# Substitutions in a nanobody modelled against Enhancer of rudimentary homolog

The target was Enhancer of rudimentary homolog from Sporadotrichida, possibly represented by only one domain.

Target sequence: MNSSVQDRKIAAESNKGHTILLLQFTPDDNSRTFLDYDDIYKCVDGLCQLYEQKLKVSNPGQNEVQYDVNALFQYLDSLKDLGCLVYNANIKGYEPKSREWIKGQIYNSLKGQATQ

Starting nanobody (VHH, 126 residues): QVQLQESGGGLVQAGGSLRLSCAASGGSIFNYVMAWFRQAPGKAREFAAGISRFSGDTDYEDSVKGRFTISRDNAKNTMYLQMNSLKPEDTAVYYCAARALGQSDLSTDPSSYAYWGKGTQVTVSS

Predicted structure:
Amino acid sequence: MNSSVQDRKIAAESNKGHTILLLQFTPDDNSRTFLDYDDIYKCVDGLCQLYEQKLKVSNPGQNEVQYDVNALFQYLDSLKDLGCLVYNANIKGYEPKSREWIKGQIYNSLKGQATQ
Amino acid sequence: QVQLQESGGGLVQAGGSLRLSCAASGGSIFNYVMAWFRQAPGKAREFAAGISRFSGDTDYEDSVKGRFTISRDNAKNTMYLQMNSLKPEDTAVYYCAARALGQSDLSTDPSSYAYWGKGTQVTVSS
Repeated sequence: MNSSVQDRKIAAESNKGHTILLLQFTPDDNSRTFLDYDDIYKCVDGLCQLYEQKLKVSNPGQNEVQYDVNALFQYLDSLKDLGCLVYNANIKGYEPKSREWIKGQIYNSLKGQATQ
Repeated sequence: QVQLQESGGGLVQAGGSLRLSCAASGGSIFNYVMAWFRQAPGKAREFAAGISRFSGDTDYEDSVKGRFTISRDNAKNTMYLQMNSLKPEDTAVYYCAARALGQSDLSTDPSSYAYWGKGTQVTVSS
């Protein structure tokens, strides 16, 4: 019998790998930067914090800004460039991931939290 | 700012099940670390279960592990606590709570939570 249960566990653990976020805010090359996080989910928290900071500048005096996942996705799409490198212990190296992959992780995480 | 309202409490016999709901308004639960706490009469409010924003990571107090399951439906803006194999010692008022926006770590400390529901009574008879 195949080892599909172990393969799914290994894949899930690799999504917890160290993550280097690569981004460019505007067409200006000087807006390029990188940030590192313990895993993709902490990276997404960081992206949310960047968007929240932008919203706070736009709405001074509010204690807390409100947004939904569609607003977050629009923000991510507004970035000139967005991607990440995710460490995979199985290959002992970093795998490049696209903007669409990052958005997919957010979507799948939100879908996976619901009970049946 | 987000407002939380629990429902689903009640009287149940030992060994039974209940599902608590925590409906949110005025904000999206998508952005909060959330948890359930419980308080038996005359006792301190204690952590029962918590859930991360994105990873699906959960944490449970030892006495409820394997019996309680925390989850949330971001589309319905509602968090849940499925409670199975209930025991009389699970009798308490159950509260849902959320950390302030920008806080990303799970915490078992009630002082780390900024928003609270009013609570729902769970009573488990023998």

The site on the target comprised a helical stretch from Tyr41 to Lys56, a loop from Asn63 to Asp68, and further helical surface around Val69, Leu72, Ser109, Leu110 and Gln113. Numbering runs sequentially along each chain and follows no antibody scheme.

All structures, and all gains, losses and unchanged outcomes, were computed rather than measured. Each mutant was made from and compared with the reference, meaning the best design up to that point. Substitutions always refer to the nanobody.

## CDR2 and CDR1 at the target helices and loop

The first mutant carried Arg53Tyr in CDR2. The arginine had rested against target Cys48, with its backbone hydrogen-bonded to target Gln113. The substitution was predicted to impair binding severely, and no reliable binding arrangement emerged. A rigid, neutral ring may have been a poor replacement for a flexible cation near target Asp45 and Glu52.

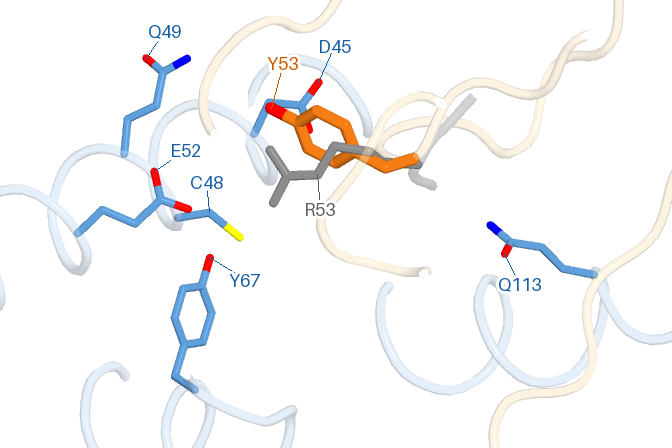
Arg53Tyr laid onto the reference pose near target Asp45, Cys48 and Glu52, with the old side chain gray, the new one orange and target residues blue. Each close-up shows one of several predicted models, with close polar atoms joined by dashes; the text counts only contacts that most of the models share.

Gly27Tyr and Tyr32Asn in CDR1 were combined with Ser52His in CDR2. Gly27 and Ser52 had only grazed target Gln66 and Gln113, respectively, whereas Tyr32 had packed against and hydrogen-bonded to target Glu64. The modelled interface deteriorated greatly. The mutant could not be placed with confidence, so lost contact at position 32 could not be distinguished from crowding at the other positions.

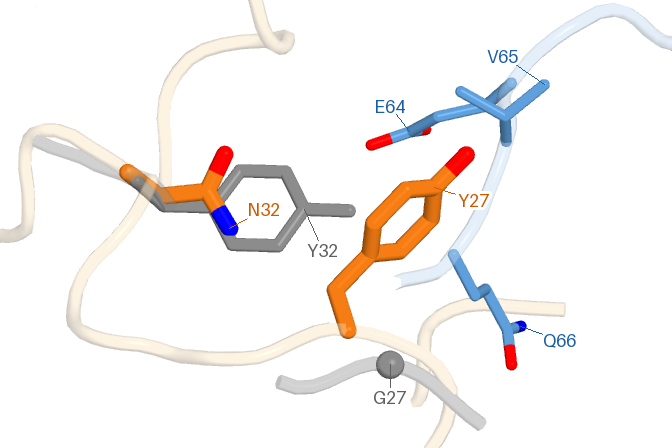
Tyr32Asn and Gly27Tyr laid onto the reference pose beside target Glu64, Val65 and Gln66.

Phe30Thr replaced a CDR1 ring that had lain against target Tyr67, Leu72 and Leu110. It was predicted to destabilize the complex and left the binding geometry uncertain. Threonine was probably too small and polar to cover this hydrophobic patch.

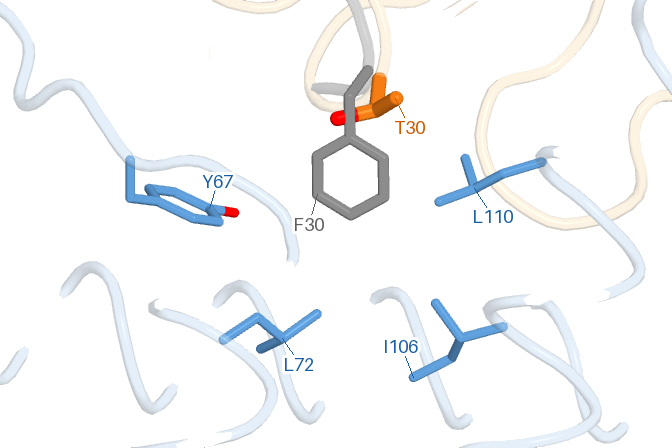
Phe30Thr laid onto the reference pose among target Tyr67, Leu72, Ile106 and Leu110.

Tyr32Asp altered the CDR1 partner of target Glu64 on its own. This was predicted to be highly damaging, and no dependable pose was obtained. Aspartate presumably gave up the tyrosine's reach and hydrogen bond while bringing negative charge toward a glutamate.

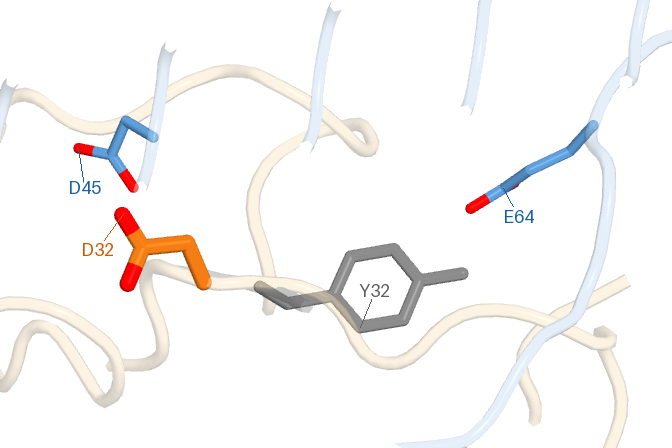
Tyr32Asp laid onto the reference pose, with target Asp45 and Glu64.

## CDR3 along the acidic surface

Ala100Arg lengthened a CDR3 residue that had made no consistent contact with the target. It was predicted to improve binding, and the mutant became the reference. The arginine only brushed target Glu64, so direct contacts did little to explain the gain, although attraction to the acidic surface may have contributed.

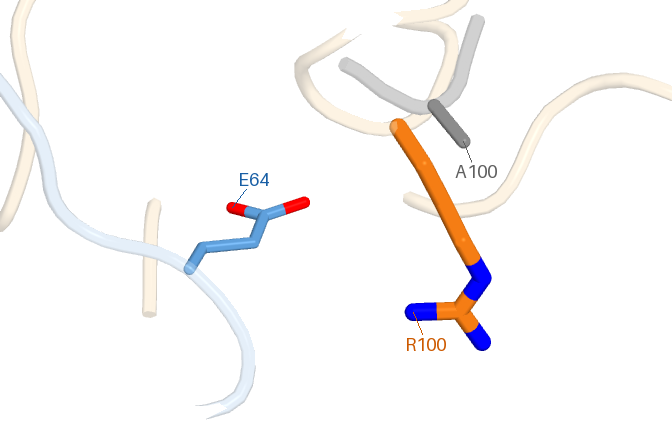
Ala100Arg near target Glu64.

Gly102Leu added a side chain where CDR3 had lightly touched target Gln49 and Glu52. The complex was predicted to be strongly destabilized, and the mutant had no well-defined pose. The cause was unclear, though this version of the nanobody may have accommodated leucine poorly.

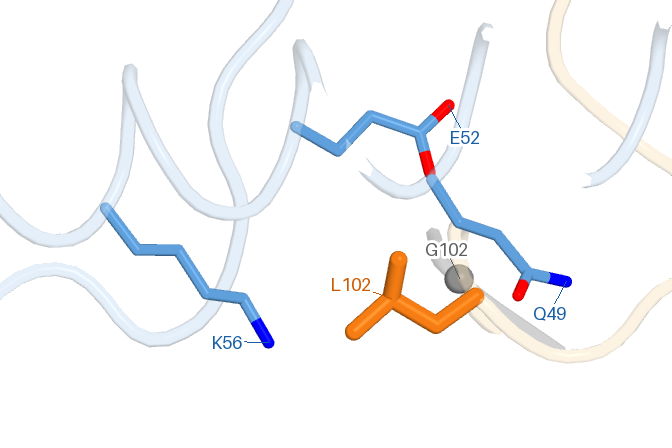
Gly102Leu beside target Gln49, Glu52 and Lys56.

In Tyr115Arg, the CDR3 residue replaced had packed against target Glu64 and hydrogen-bonded to it. The substitution was predicted to be tolerated, without clear benefit, and was not retained. Arg115 formed a salt bridge with the same glutamate, suggesting that one useful interaction had been exchanged for another.

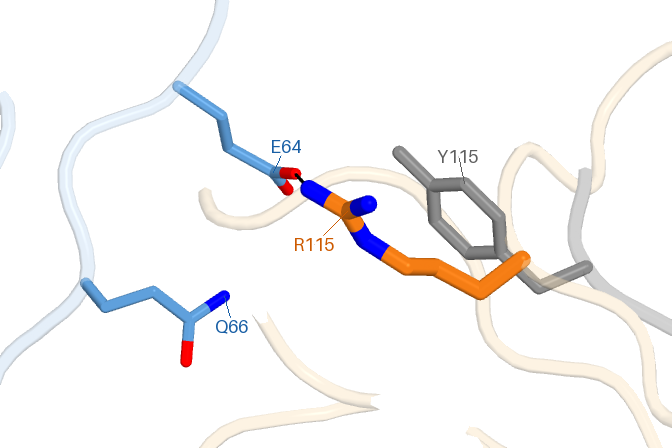
Tyr115Arg with target Glu64 and Gln66.

Gly102Asp placed a carboxylate at the glycine that skimmed target Gln49 and Glu52. The modelled interface improved, making this the new reference. Asp102 formed a salt bridge with target Lys56, a plausible source of the gain. Nanobody Arg53 also paired with target Asp45, and Asn31 engaged target Tyr67, but the same shifts had accompanied the neutral Tyr115Arg.

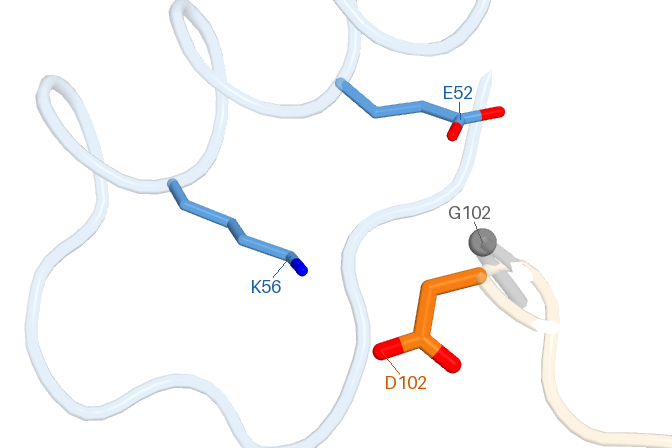
Gly102Asp with target Glu52 and Lys56.

## The helical flank and the neighbouring CDR loops

Ser55Phe enlarged a CDR2 residue that sat against target Tyr41. A large loss of binding was predicted. The ring reached target Val44 and Ser109 as well as Tyr41, but nanobody Arg53, Arg72 and Asp73 lost contacts with target Gln113 and Ala114. The added bulk may have pushed this edge of the nanobody away.

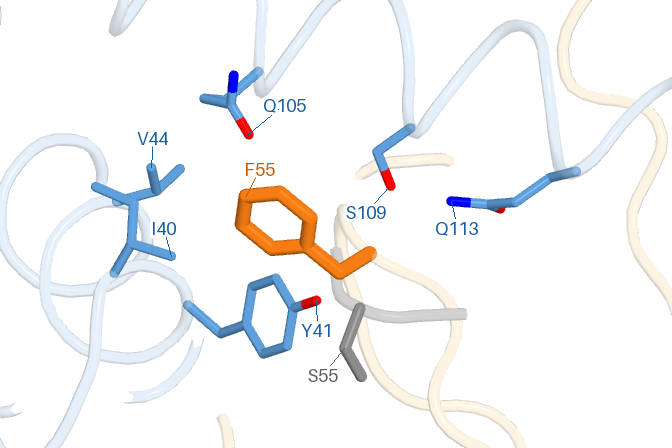
Ser55Phe among target Tyr41, Val44, Ser109 and Gln113.

The next mutant combined Asn31Gly in CDR1 with Ile51Thr and Gly56Asn in CDR2. Asn31 had packed against and hydrogen-bonded to target Tyr67, Ile51 had leaned on target Gln113, and Gly56 had been marginally in contact with target Gln113 and Gln116. Together they were predicted to be very damaging. Gly31 and Thr51 made no persistent contacts, and Asn56 touched the target only lightly. Shortening useful side chains was a likely cause, although no substitution was tested separately.

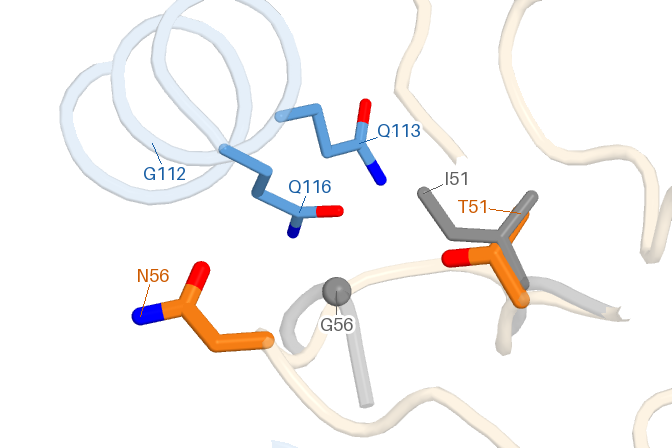
Gly56Asn and Ile51Thr near target Gly112, Gln113 and Gln116, with the reference nanobody laid onto the mutant's pose.

Phe30Trp, Tyr32Arg and Asp102Leu were introduced together. In the reference, Phe30 had covered target Tyr67, Asp68, Val69 and Leu110, Tyr32 had hydrogen-bonded to target Glu64 and Gln66, and Asp102 had paired with target Lys56. The combination was predicted to stabilize the complex, and all three were carried forward.

Trp30 covered the same patch, Arg32 formed a salt bridge with target Glu64, and Leu102 packed against target Gln49, Glu52 and Gln53, its backbone hydrogen-bonding to Glu52. Nanobody Gly26 and Arg100 gained contacts with the target loop, while framework Arg72 and Asn74 lost hydrogen bonds around target Gln113. No single substitution could be credited. Leucine at 102 had fared badly in the earlier model, so its effect apparently depended on the accompanying CDR1 residues.

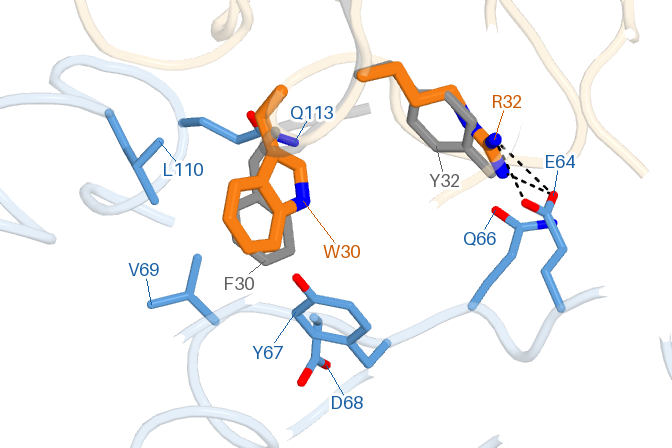
Phe30Trp and Tyr32Arg with target Glu64, Tyr67, Val69 and Leu110.

Phe54Arg exchanged a CDR2 ring that had packed against target Val44, Asp45 and Cys48. Binding was predicted to be greatly impaired, and the nanobody could not be positioned reliably. Despite the nearby aspartate, this helical surface seemed to need nonpolar coverage more than another positive charge.

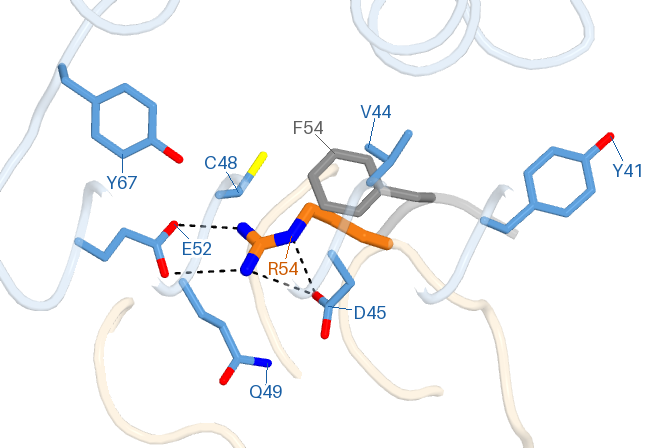
Phe54Arg beside target Tyr41, Val44, Asp45 and Cys48.

## Contacts around target Glu64 and Tyr41

Leu101Asp changed a CDR3 residue that had nestled among target Glu52, Glu64 and Tyr67, with a backbone hydrogen bond to Glu64. The modelled interface deteriorated sharply. Asp101 kept that bond and added others to the backbone of target Val65 and Gln66, but it lost the leucine's packing and lay close to the like-charged Glu64. Repulsion and lost packing probably outweighed the new bonds.

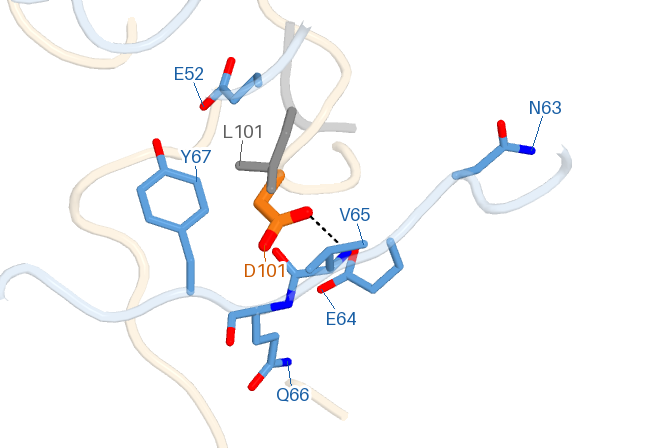
Leu101Asp among target Glu52, Glu64, Val65, Gln66 and Tyr67.

Ser55Val put a branched side chain in place of the serine against target Tyr41. It was predicted to impair binding. Val55 still touched the tyrosine, and nanobody Asn74 gained a hydrogen bond to target Gln113, so the contacts did not explain the loss. Together with the larger predicted penalty for phenylalanine, the result suggested a preference for a small, polar residue.

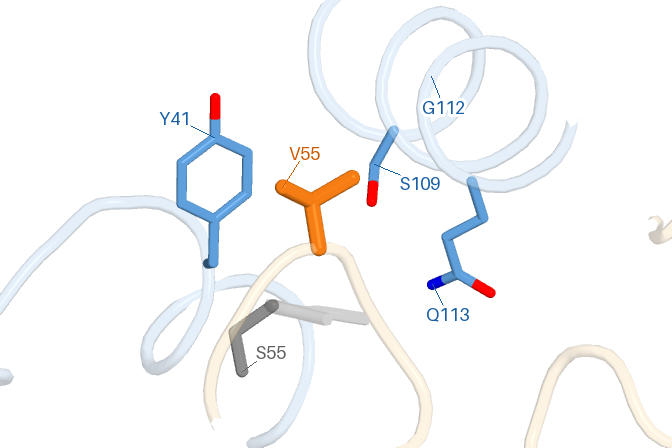
Ser55Val with target Tyr41, Ser109 and Gln113.

Arg100Lys retained the charge of a residue that now lay against target Asn63 and Glu64. Predicted binding was essentially unchanged, and the reference kept arginine. Lys100 hydrogen-bonded to target Asn63 and still packed against Glu64, consistent with either long cation serving here.

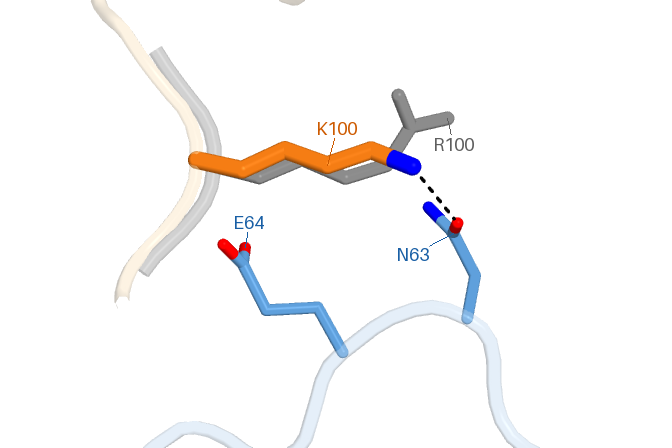
Arg100Lys beside target Asn63 and Glu64.

Arg32Gln neutralized the CDR1 residue that had formed a salt bridge with target Glu64. This was predicted to destabilize the complex substantially. Gln32 made no lasting contact, and nanobody Gly26, Trp30 and Asn31 lost interactions along target Gln66 to Asp68. New contacts elsewhere, including a salt bridge from nanobody Asp57 to target Lys42, evidently did not compensate. Position 32 appeared to anchor CDR1 by reaching Glu64, as both tyrosine and arginine had done.

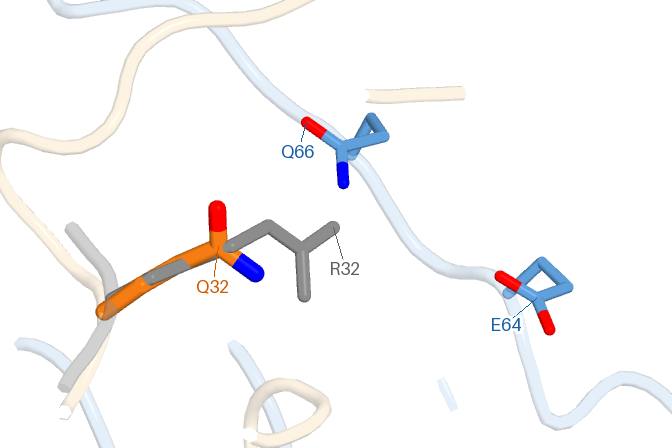
Arg32Gln with target Glu64 and Gln66.

Arg100Leu, Leu101Arg and Tyr115Trp were then combined in CDR3. All three original residues had contacted target Glu64, with Arg100 also touching target Asn63 and Leu101 touching target Glu52 and Tyr67. The set was predicted to be damaging. Leu100 preserved the packing at its position, but Arg101 no longer lay against the glutamate side chains, and Trp115 lacked the tyrosine's hydrogen bond. CDR1 again lost contacts with the target loop. A looser hold on that loop was a plausible cause, but could not be assigned to one substitution.

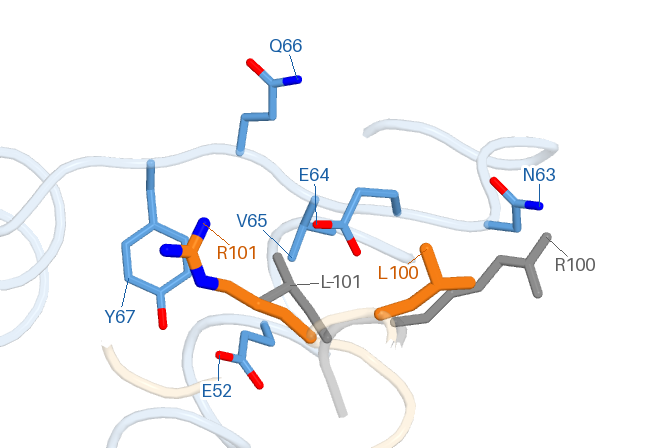
Leu101Arg and Arg100Leu with target Glu52, Asn63, Glu64 and Tyr67.

Another CDR3 mutant carried Leu101Met, Leu102Pro and Ser104Phe. Leu101 and Leu102 had provided packing and backbone hydrogen bonds to target Glu64 and Glu52, respectively, while Ser104 had hydrogen-bonded to target Asp45 and Gln49. The modelled interface deteriorated markedly. All three new side chains packed against the target, but those hydrogen bonds disappeared, as did several CDR1 contacts with the target loop. Proline has no backbone NH and phenylalanine no hydroxyl, so nonpolar contact may have come at the cost of polar anchoring.

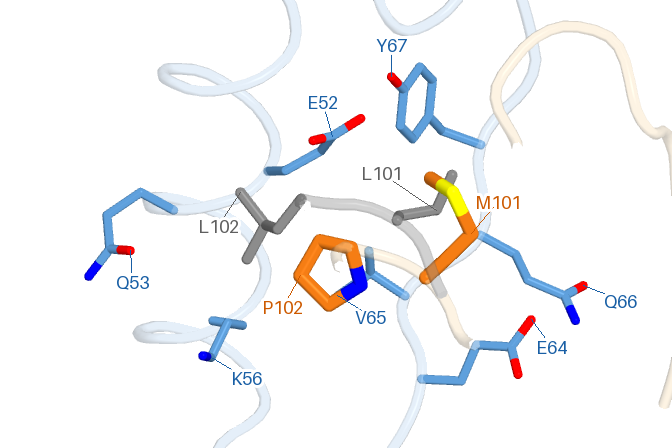
Leu101Met and Leu102Pro with target Glu52, Lys56, Glu64, Val65 and Tyr67.

## The complete interface

The best design was the reference established by Phe30Trp, Tyr32Arg and Asp102Leu, which also retained Ala100Arg. It was predicted to bind far better than the starting nanobody, and its interface was modelled with confidence.

Final nanobody: QVQLQESGGGLVQAGGSLRLSCAASGGSIWNRVMAWFRQAPGKAREFAAGISRFSGDTDYEDSVKGRFTISRDNAKNTMYLQMNSLKPEDTAVYYCAARRLLQSDLSTDPSSYAYWGKGTQVTVSS

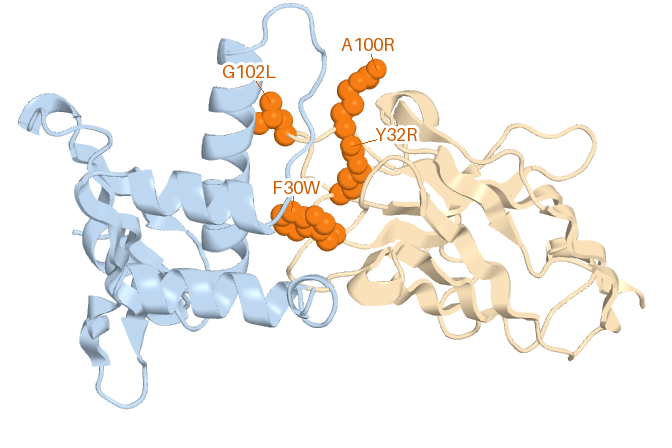
The final complex, with the target pale blue, the nanobody pale orange and side chains that differ from the start shown as orange spheres.

The predictions favored a binder that surrounded target Glu64 with complementary residues: arginine or tyrosine at nanobody position 32, arginine or lysine at 100, and tyrosine or arginine at 115. They also favored a large aromatic at 30 over target Tyr67, Val69 and Leu110, Phe54 against target Val44 and Cys48, and Leu101 between the target helix and loop. Arg53 paired with target Asp45 and Glu52 in the final model, while nanobody Asn31 and Ser104 supplied hydrogen bonds whose individual value was not isolated. Position 102 depended on context, with aspartate favored opposite target Lys56 and leucine accepted only alongside Trp30 and Arg32.

The predictions disfavored acidic residues at nanobody positions 32 and 101, glutamine at 32, loss of the aromatic rings at 30 and 54, tyrosine at 53, and nonpolar residues larger than serine at 55. Added contacts were generally not favored when they came with a weaker hold on the target loop from Glu64 to Asp68.